# Side-chain substitutions in a nanobody directed at a probable Fe(2+)-trafficking protein

The surface covered by the nanobody comprised hydrophobic helical faces and a connecting loop, with acidic side chains among them. It belonged to a probable Fe(2+)-trafficking protein from the Bacteroidota/Chlorobiota group. All structures and effects on binding were computed by a predictive model, and none was measured.

Target sequence: MSERLVNCVRLKAELPGLDTPPLPNELGQRIFENVSKEAWAEFLEHFKMVINEYRLDLTSPMADQVFEQKAEEFFFSDNYRMPEGYVPEKP

Starting nanobody sequence: QLQLVESGGGLVQAGGSMRLSCAASRNVSRLDVGWHRQAPGKQRELVAKIRGDSPEYADSVKGRFTISRDNTKNTVYLQMNSLKVEDTAVYYCAAEYRLVGVTYWGQGTQVTVSS

Predicted structure:
């Protein structure tokens, strides 16, 4: 019945979130808390382009590293990096 | 680049059996590997997929088809039993990364089931 909502950092709206963390680590938990299903689907489409551009060998452990790096970039690096010494309040 | 090569297709009578093989040029244990088929005039559909050692099947083939993997040979198999005319199609081996969608396709092998 109820759908879990998140304040999606990518789409800047309160939207349905993922059912479970998409990765078994801190980044996965961060995505679970801050990224909507819709935004996650956008990232998956984006990653197809990354595969082609980098000619990524998906059989290699490096693919997992690139996947995580690109996910973090896609969702969180659009946030302005604050100058050294600035400490933003946690949401 | 990962290459997938299907083999084992051909002509078979209804009720018969056939085994398809998909040879991978690299280790595919990190990928979901499976079989899709496309009958004339129809859309390509998933037939069977294996993630790790966990198989998944389309309802239309459950109990008749068995997917398996031999990681020492980088090969995935589809054992097809009790074949029906409606199983006639081109069968494609496919590999998928993390639900991104199918990212590697073989060229396909024809399976024709005659009555």
């Amino acid at each position: 019945m109820s759908e879990r909502l998140v304040n999606c950092v990518r789409l800047k709206a309160e939207l349905p979130g993922l059912d479970t963390p998409p990765l078994p680590n801190e980044l996965g938990q961060r995505i679970f808390e801050n990224v909507s299903k819709e935004a996650w689907a956008e990232f998956l489409e984006h990653f197809k382009m990354v595969i082609n551009e980098y000619r990524l060998d998906l059989t290699s452990p490096m693919a997992d590293q690139v996947f995580e790096q690109k996910a973090e970039e896609f969702f969180f690096s659009d946030n302005y990096r604050m100058p050294e010494g600035y400490v933003p309040e946690k949401p | 680049q990962l290459q997938l090569v299907e083999s084992g297709g051909g002509l078979v009578q209804a009720g018969g059996s056939m085994r398809l093989s998909c040879a991978a040029s690299r280790n595919v244990s990190r990928l979901d590997v499976g079989w899709h088929r496309q009958a004339p005039g129809k859309q390509r559909e998933l037939v069977a997929k294996i993630r790790g050692d966990s198989p998944e099947y389309a309802d239309s083939v459950k109990g008749r088809f068995t997917i398996s993997r031999d990681n020492t040979k980088n090969t995935v198999y589809l054992q097809m039993n009790s074949l029906k005319v409606e199983d006639t199609a081109v069968y494609y081996c496919a590999a998928e990364y993390r639900l991104v969608g199918v990212t590697y396709w073989g060229q396909g092998t024809q399976v024709t089931v005659s009555s």

Residues were numbered sequentially along each chain, without an antibody scheme. Initially, the binder's first variable loop (CDR1) paired Arg26 and Arg30 with target Asp57 and Asp64, while CDR3 covered the hydrophobic residues. Each step modified the best design so far, termed the reference.

## 1. Positions 26, 30 and 100

Changing arginine 26 to leucine, arginine 30 to lysine and valine 100 to threonine yielded a looser predicted binder. The arginines had formed salt bridges, and Val100 had rested against target Leu44 and Lys48. The variant could not be placed reliably, so disrupted charge pairing was only a possible cause.

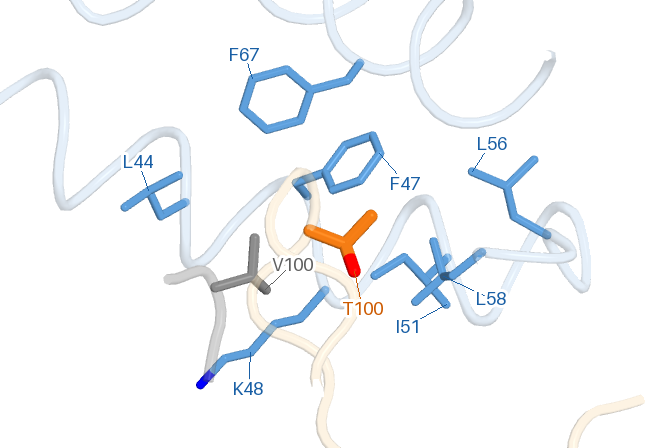
Valine 100 to threonine, overlaid on the earlier pose near target Leu44, Phe47 and Lys48, with the old side chain gray, the new orange and the target blue. Only one of the repeated predictions is pictured each time, with dashes for its possible hydrogen bonds; the description keeps to bonds found in a majority of the models.

## 2. Positions 52 and 100

Compared with the reference, the binder carrying glycine 52 to lysine and valine 100 to alanine showed a large gain in predicted affinity, and became the reference. Position 52, in CDR2, made no lasting contact in either form. Position 100 exchanged target Leu44 and Lys48 for Phe47 and Phe67, and binder Leu99 gained target Leu23 and Phe67. Meanwhile, binder Tyr97 lost both phenylalanines, and binder Leu31 lost its packing against target Leu58. The smaller alanine may have let CDR3 settle more favorably, although neither substitution was tested alone.

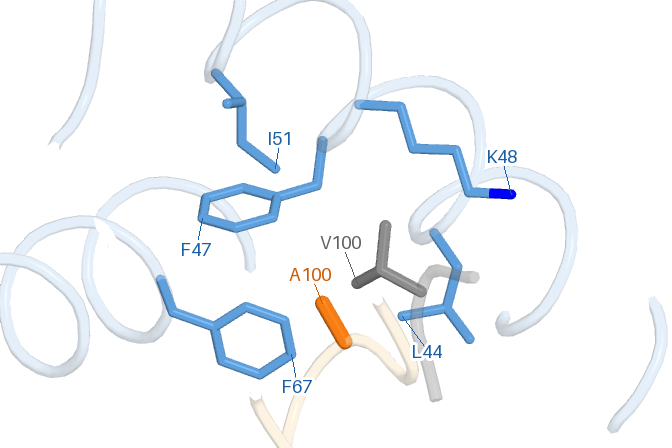
Valine 100 to alanine, near target Leu44, Phe47, Lys48 and Phe67.

## 3. Positions 32, 51 and 96

With aspartate 32 to glutamate, arginine 51 to phenylalanine and glutamate 96 to methionine in place, the binder was predicted to outperform the reference, and all three were carried forward. These positions, one in each CDR, had no persistent target contact before or after, leaving the gain unexplained.

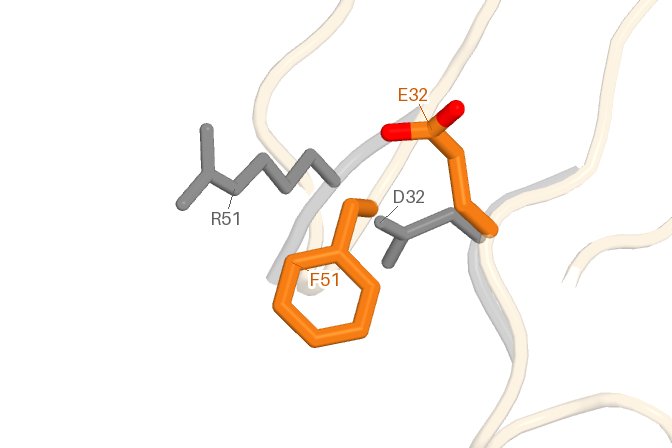
Aspartate 32 to glutamate and arginine 51 to phenylalanine, with no target residue close enough to draw.

## 4. Positions 99 and 100

Changing leucine 99 to valine and alanine 100 to proline seemed to diminish predicted affinity greatly. Leu99 had lain against target Leu23, Asp64 and Phe67, and Ala100 against Phe47 and Phe67. No dependable complex emerged; valine's shorter reach or proline's constrained backbone may have spoiled this fit.

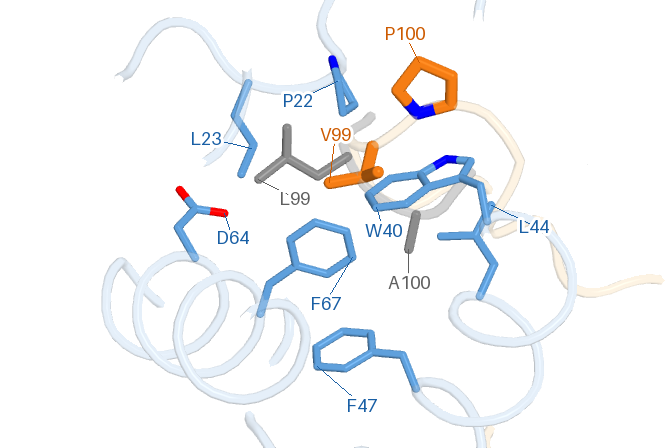
Leucine 99 to valine and alanine 100 to proline, near target Leu23, Phe47 and Phe67.

## 5. Positions 27 and 30

As a result of changing asparagine 27 to histidine and arginine 30 to methionine, much predicted affinity was lost. Asn27 had only grazed target Thr59, whereas Arg30 had contacted Pro61 and paired with Asp64. The variant's placement was uncertain, but neutral methionine could not have kept that salt bridge.

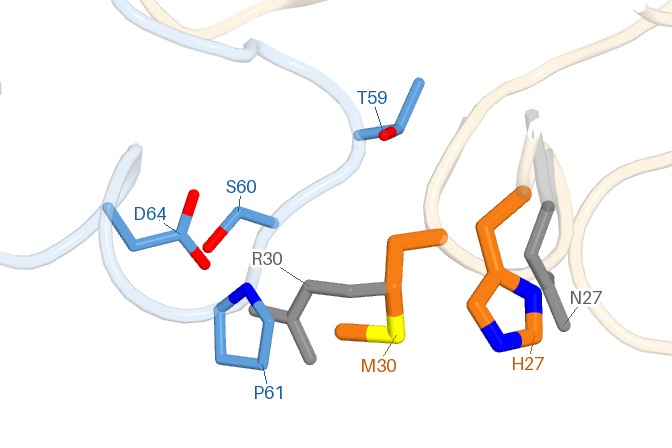
Arginine 30 to methionine and asparagine 27 to histidine, overlaid on the earlier pose near target Thr59, Pro61 and Asp64.

## 6. Positions 26, 28 and 30

Changing arginine 26 to asparagine, valine 28 to methionine and arginine 30 to asparagine yielded a far looser predicted binder. Asn26 and Asn30 formed hydrogen bonds to target Thr59 and Asp64, respectively, and position 28 remained without steady contact. Both salt bridges disappeared, suggesting that neutral hydrogen bonds poorly replaced positive charges beside the target's aspartates.

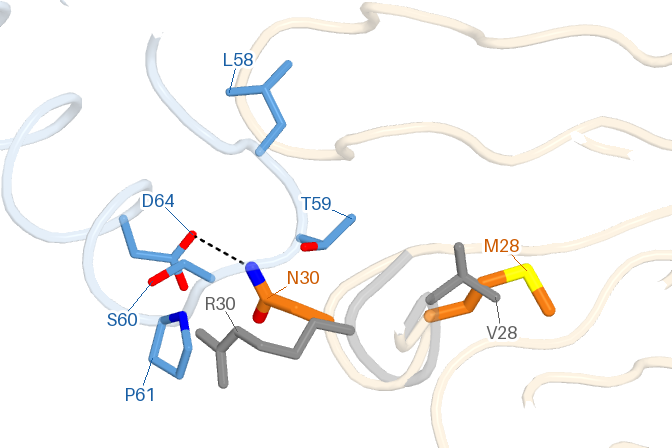
Arginine 30 to asparagine and valine 28 to methionine, near target Thr59, Pro61 and Asp64.

## 7. Positions 28, 51 and 97

Compared with the reference, the binder carrying valine 28 to threonine, phenylalanine 51 to tyrosine and tyrosine 97 to tryptophan showed a loss of predicted affinity. Of these positions, only 97 engaged the target. Tryptophan added contacts with target Phe47 and Phe67 and kept a hydrogen bond to Asp64, but lost those to the backbone of Ala63 and Asp64. Binder Ala100 also left target Phe47. The larger ring apparently did not compensate for these losses.

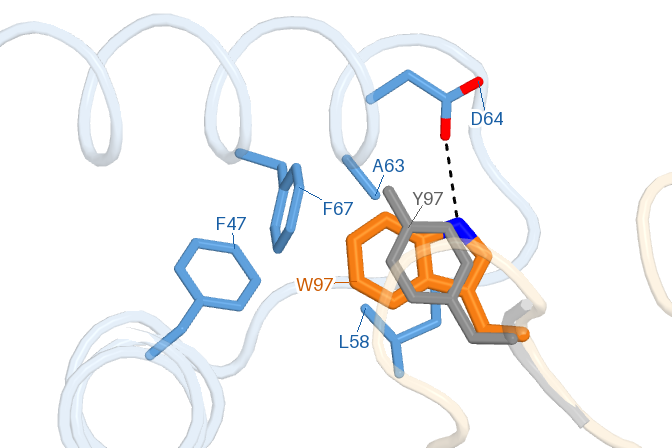
Tyrosine 97 to tryptophan, near target Phe47, Ala63, Asp64 and Phe67.

## 8. Positions 30, 97 and 100

With arginine 30 to glycine, tyrosine 97 to phenylalanine and alanine 100 to threonine in place, the binder was predicted to fall far short of the reference. No reliable arrangement was found. The missing charge beside target Asp64, the missing tyrosine hydroxyl and a polar group beside target Phe47 and Phe67 could each have contributed.

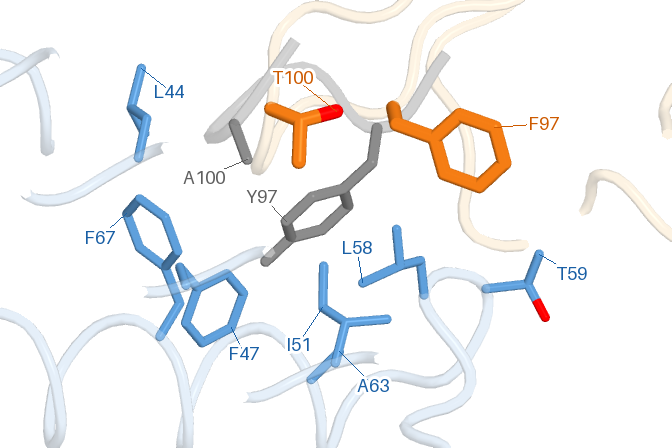
Tyrosine 97 to phenylalanine and alanine 100 to threonine, near target Phe47, Ala63 and Phe67.

## 9. Positions 26, 31 and 104

Changing arginine 26 to phenylalanine, leucine 31 to isoleucine and tyrosine 104 to arginine appeared to reduce computed affinity sharply. Arg26 had paired with target Asp57, Tyr104 had leaned on Leu58, and Leu31 had been peripheral. The new contacts were unresolved, but removing a paired charge and introducing one beside a leucine were both plausible costs.

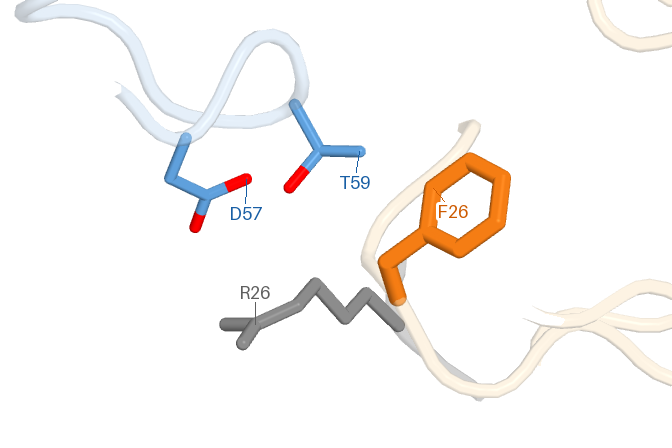
Arginine 26 to phenylalanine, overlaid on the earlier pose near target Asp57 and Thr59.

## 10. Positions 26, 99 and 104

On changing arginine 26 to tryptophan, leucine 99 to histidine and tyrosine 104 to phenylalanine, much modelled affinity was lost. The binder shifted, with His99 adding a hydrogen bond to target Glu68 and Phe104 reaching Lys48 and Ile51. However, the salt bridge to target Asp57 vanished, and binder Leu2, Arg30 and Ala100 lost target Thr59, Pro61 and Phe47, respectively. The new contacts seemingly counted for less than those surrendered.

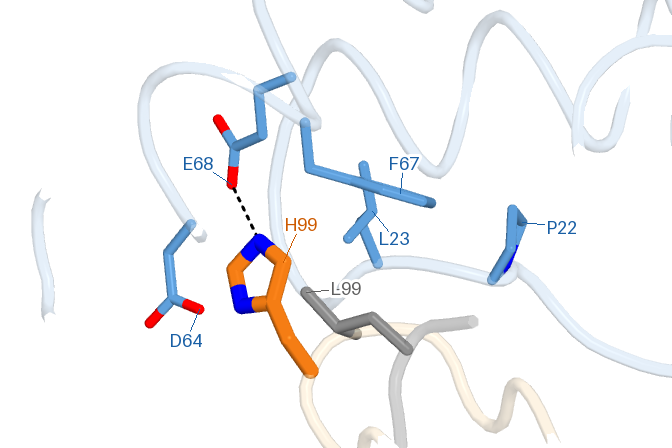
Leucine 99 to histidine, near target Leu23, Phe67 and Glu68.

## 11. Positions 31 and 99

Changing leucine 31 to glycine and leucine 99 to isoleucine yielded a much weaker predicted binder. Its position on the target was indeterminate. Glycine may have loosened CDR1, or isoleucine, which branches nearer the backbone, may have fitted poorly against target Leu23 and Phe67.

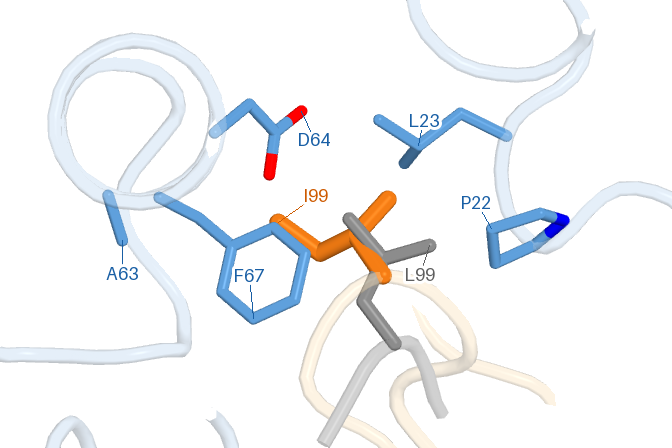
Leucine 99 to isoleucine, near target Leu23, Asp64 and Phe67.

## 12. Positions 28 and 53

Compared with the reference, the binder carrying valine 28 to threonine and aspartate 53 to threonine showed essentially no change in predicted affinity, and was not retained. Consistent with this, neither position steadily touched the target before or after.

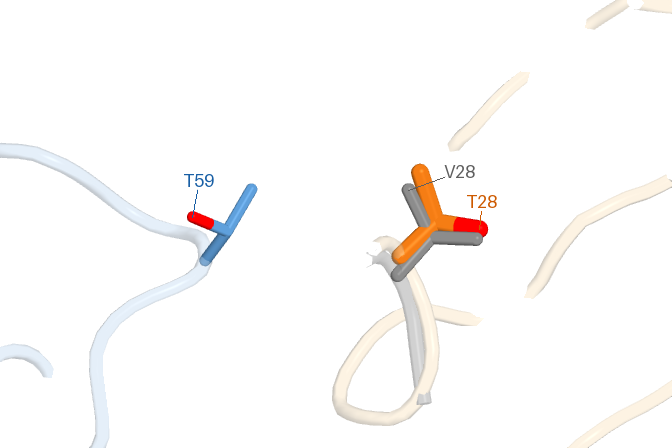
Valine 28 to threonine, near target Thr59.

## 13. Positions 30, 97 and 104

With arginine 30 to tyrosine, tyrosine 97 to tryptophan and tyrosine 104 to phenylalanine in place, the binder was predicted to underperform the reference severely. Arg30 and Tyr97 had both engaged target Asp64, and Tyr104 had touched Leu58. Disruption around Asp64 was plausible, though no trustworthy complex was available to show it.

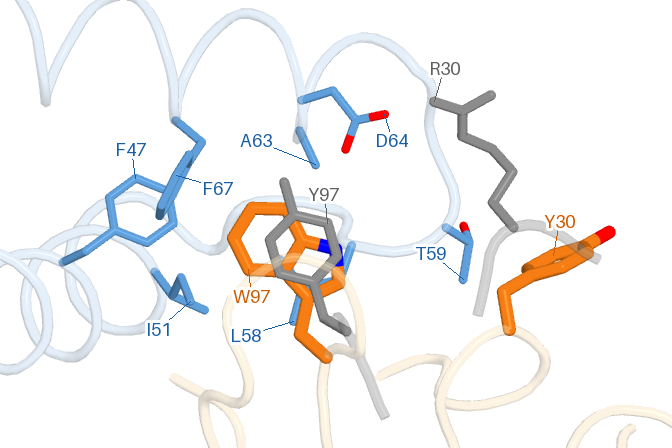
Tyrosine 97 to tryptophan and arginine 30 to tyrosine, near target Leu58, Ala63 and Asp64.

## 14. Positions 97 and 99

Changing tyrosine 97 to glutamate and leucine 99 to tryptophan seemed to diminish modelled affinity greatly. The binding geometry remained uncertain. Glutamate may have been repelled by target Asp64, and tryptophan may have crowded target Leu23 and Phe67.

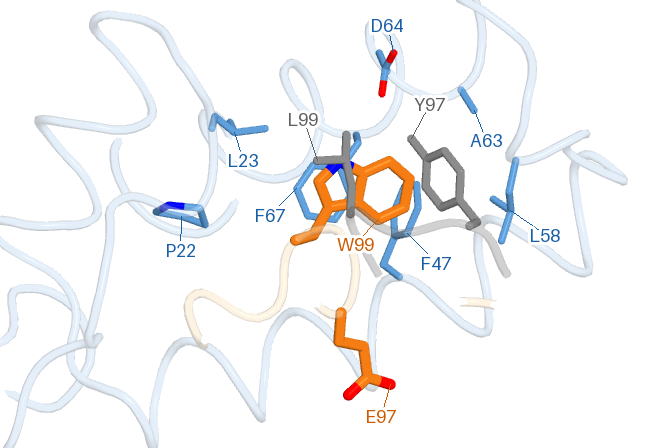
Leucine 99 to tryptophan and tyrosine 97 to glutamate, near target Leu23, Asp64 and Phe67.

## 15. Positions 97 and 99

As a result of changing both tyrosine 97 and leucine 99 to phenylalanine, predicted affinity fell steeply. The variant had no well-defined placement. Phenylalanine lacked the hydroxyl that presumably linked Tyr97 to target Ala63 and Asp64, but added bulk at position 99 could also have been responsible.

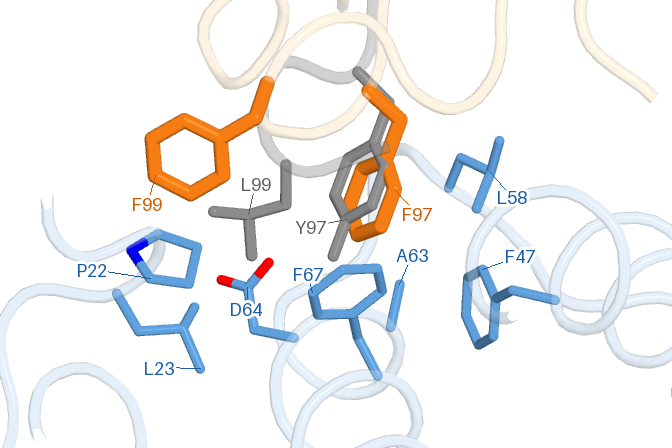
Tyrosine 97 and leucine 99 to phenylalanine, near target Leu23, Ala63, Asp64 and Phe67.

## 16. Positions 26, 97 and 104

Changing arginine 26 to lysine, tyrosine 97 to asparagine and tyrosine 104 to histidine yielded a far looser predicted binder. Its contacts could not be established. Lysine preserved the charge that had faced target Asp57, but both tyrosines had covered target Leu58, a surface probably less suited to smaller polar residues.

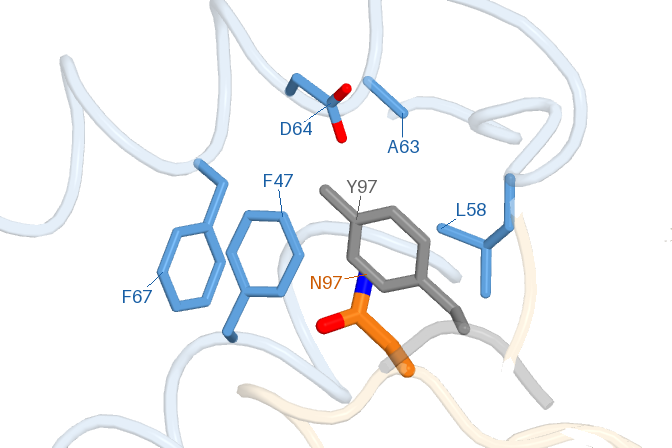
Tyrosine 97 to asparagine, near target Leu58, Ala63 and Asp64.

## The final design and the target's preferences

The best design was that of step 3, predicted to bind far better than the starting nanobody. It carried the new residues Glu32, Phe51, Lys52, Met96 and Ala100.

Final sequence: QLQLVESGGGLVQAGGSMRLSCAASRNVSRLEVGWHRQAPGKQRELVAKIFKDSPEYADSVKGRFTISRDNTKNTVYLQMNSLKVEDTAVYYCAAMYRLAGVTYWGQGTQVTVSS

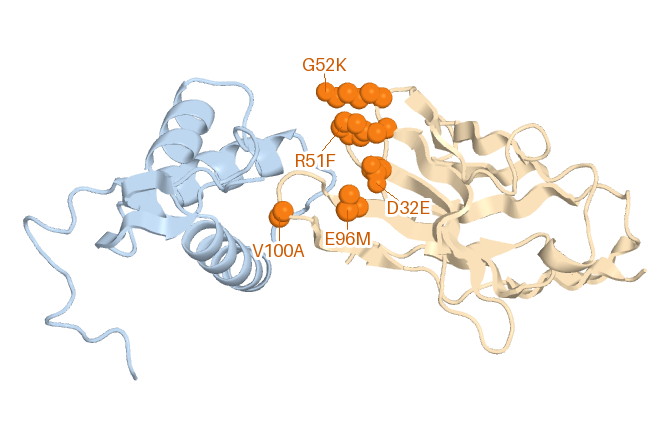
The final complex, with the target pale blue, the binder pale orange and the substituted side chains as orange spheres.

The predictions favored arginines at binder positions 26 and 30, paired with target Asp57 and Asp64. In CDR3, they favored tyrosine at 97 for hydrogen bonds to target Ala63 and Asp64, leucine at 99 against target Leu23 and Phe67, and a small nonpolar alanine at 100 against target Phe47 and Phe67. Binder Val102 and Tyr104 covered target Leu58, and framework Leu2 met target Thr59.

Designs that removed the arginines, replaced Tyr97 or Tyr104, reshaped Leu99 or enlarged Ala100 were disfavored, even when they gained other contacts. Because substitutions always came in groups, each of these preferences remained an inference.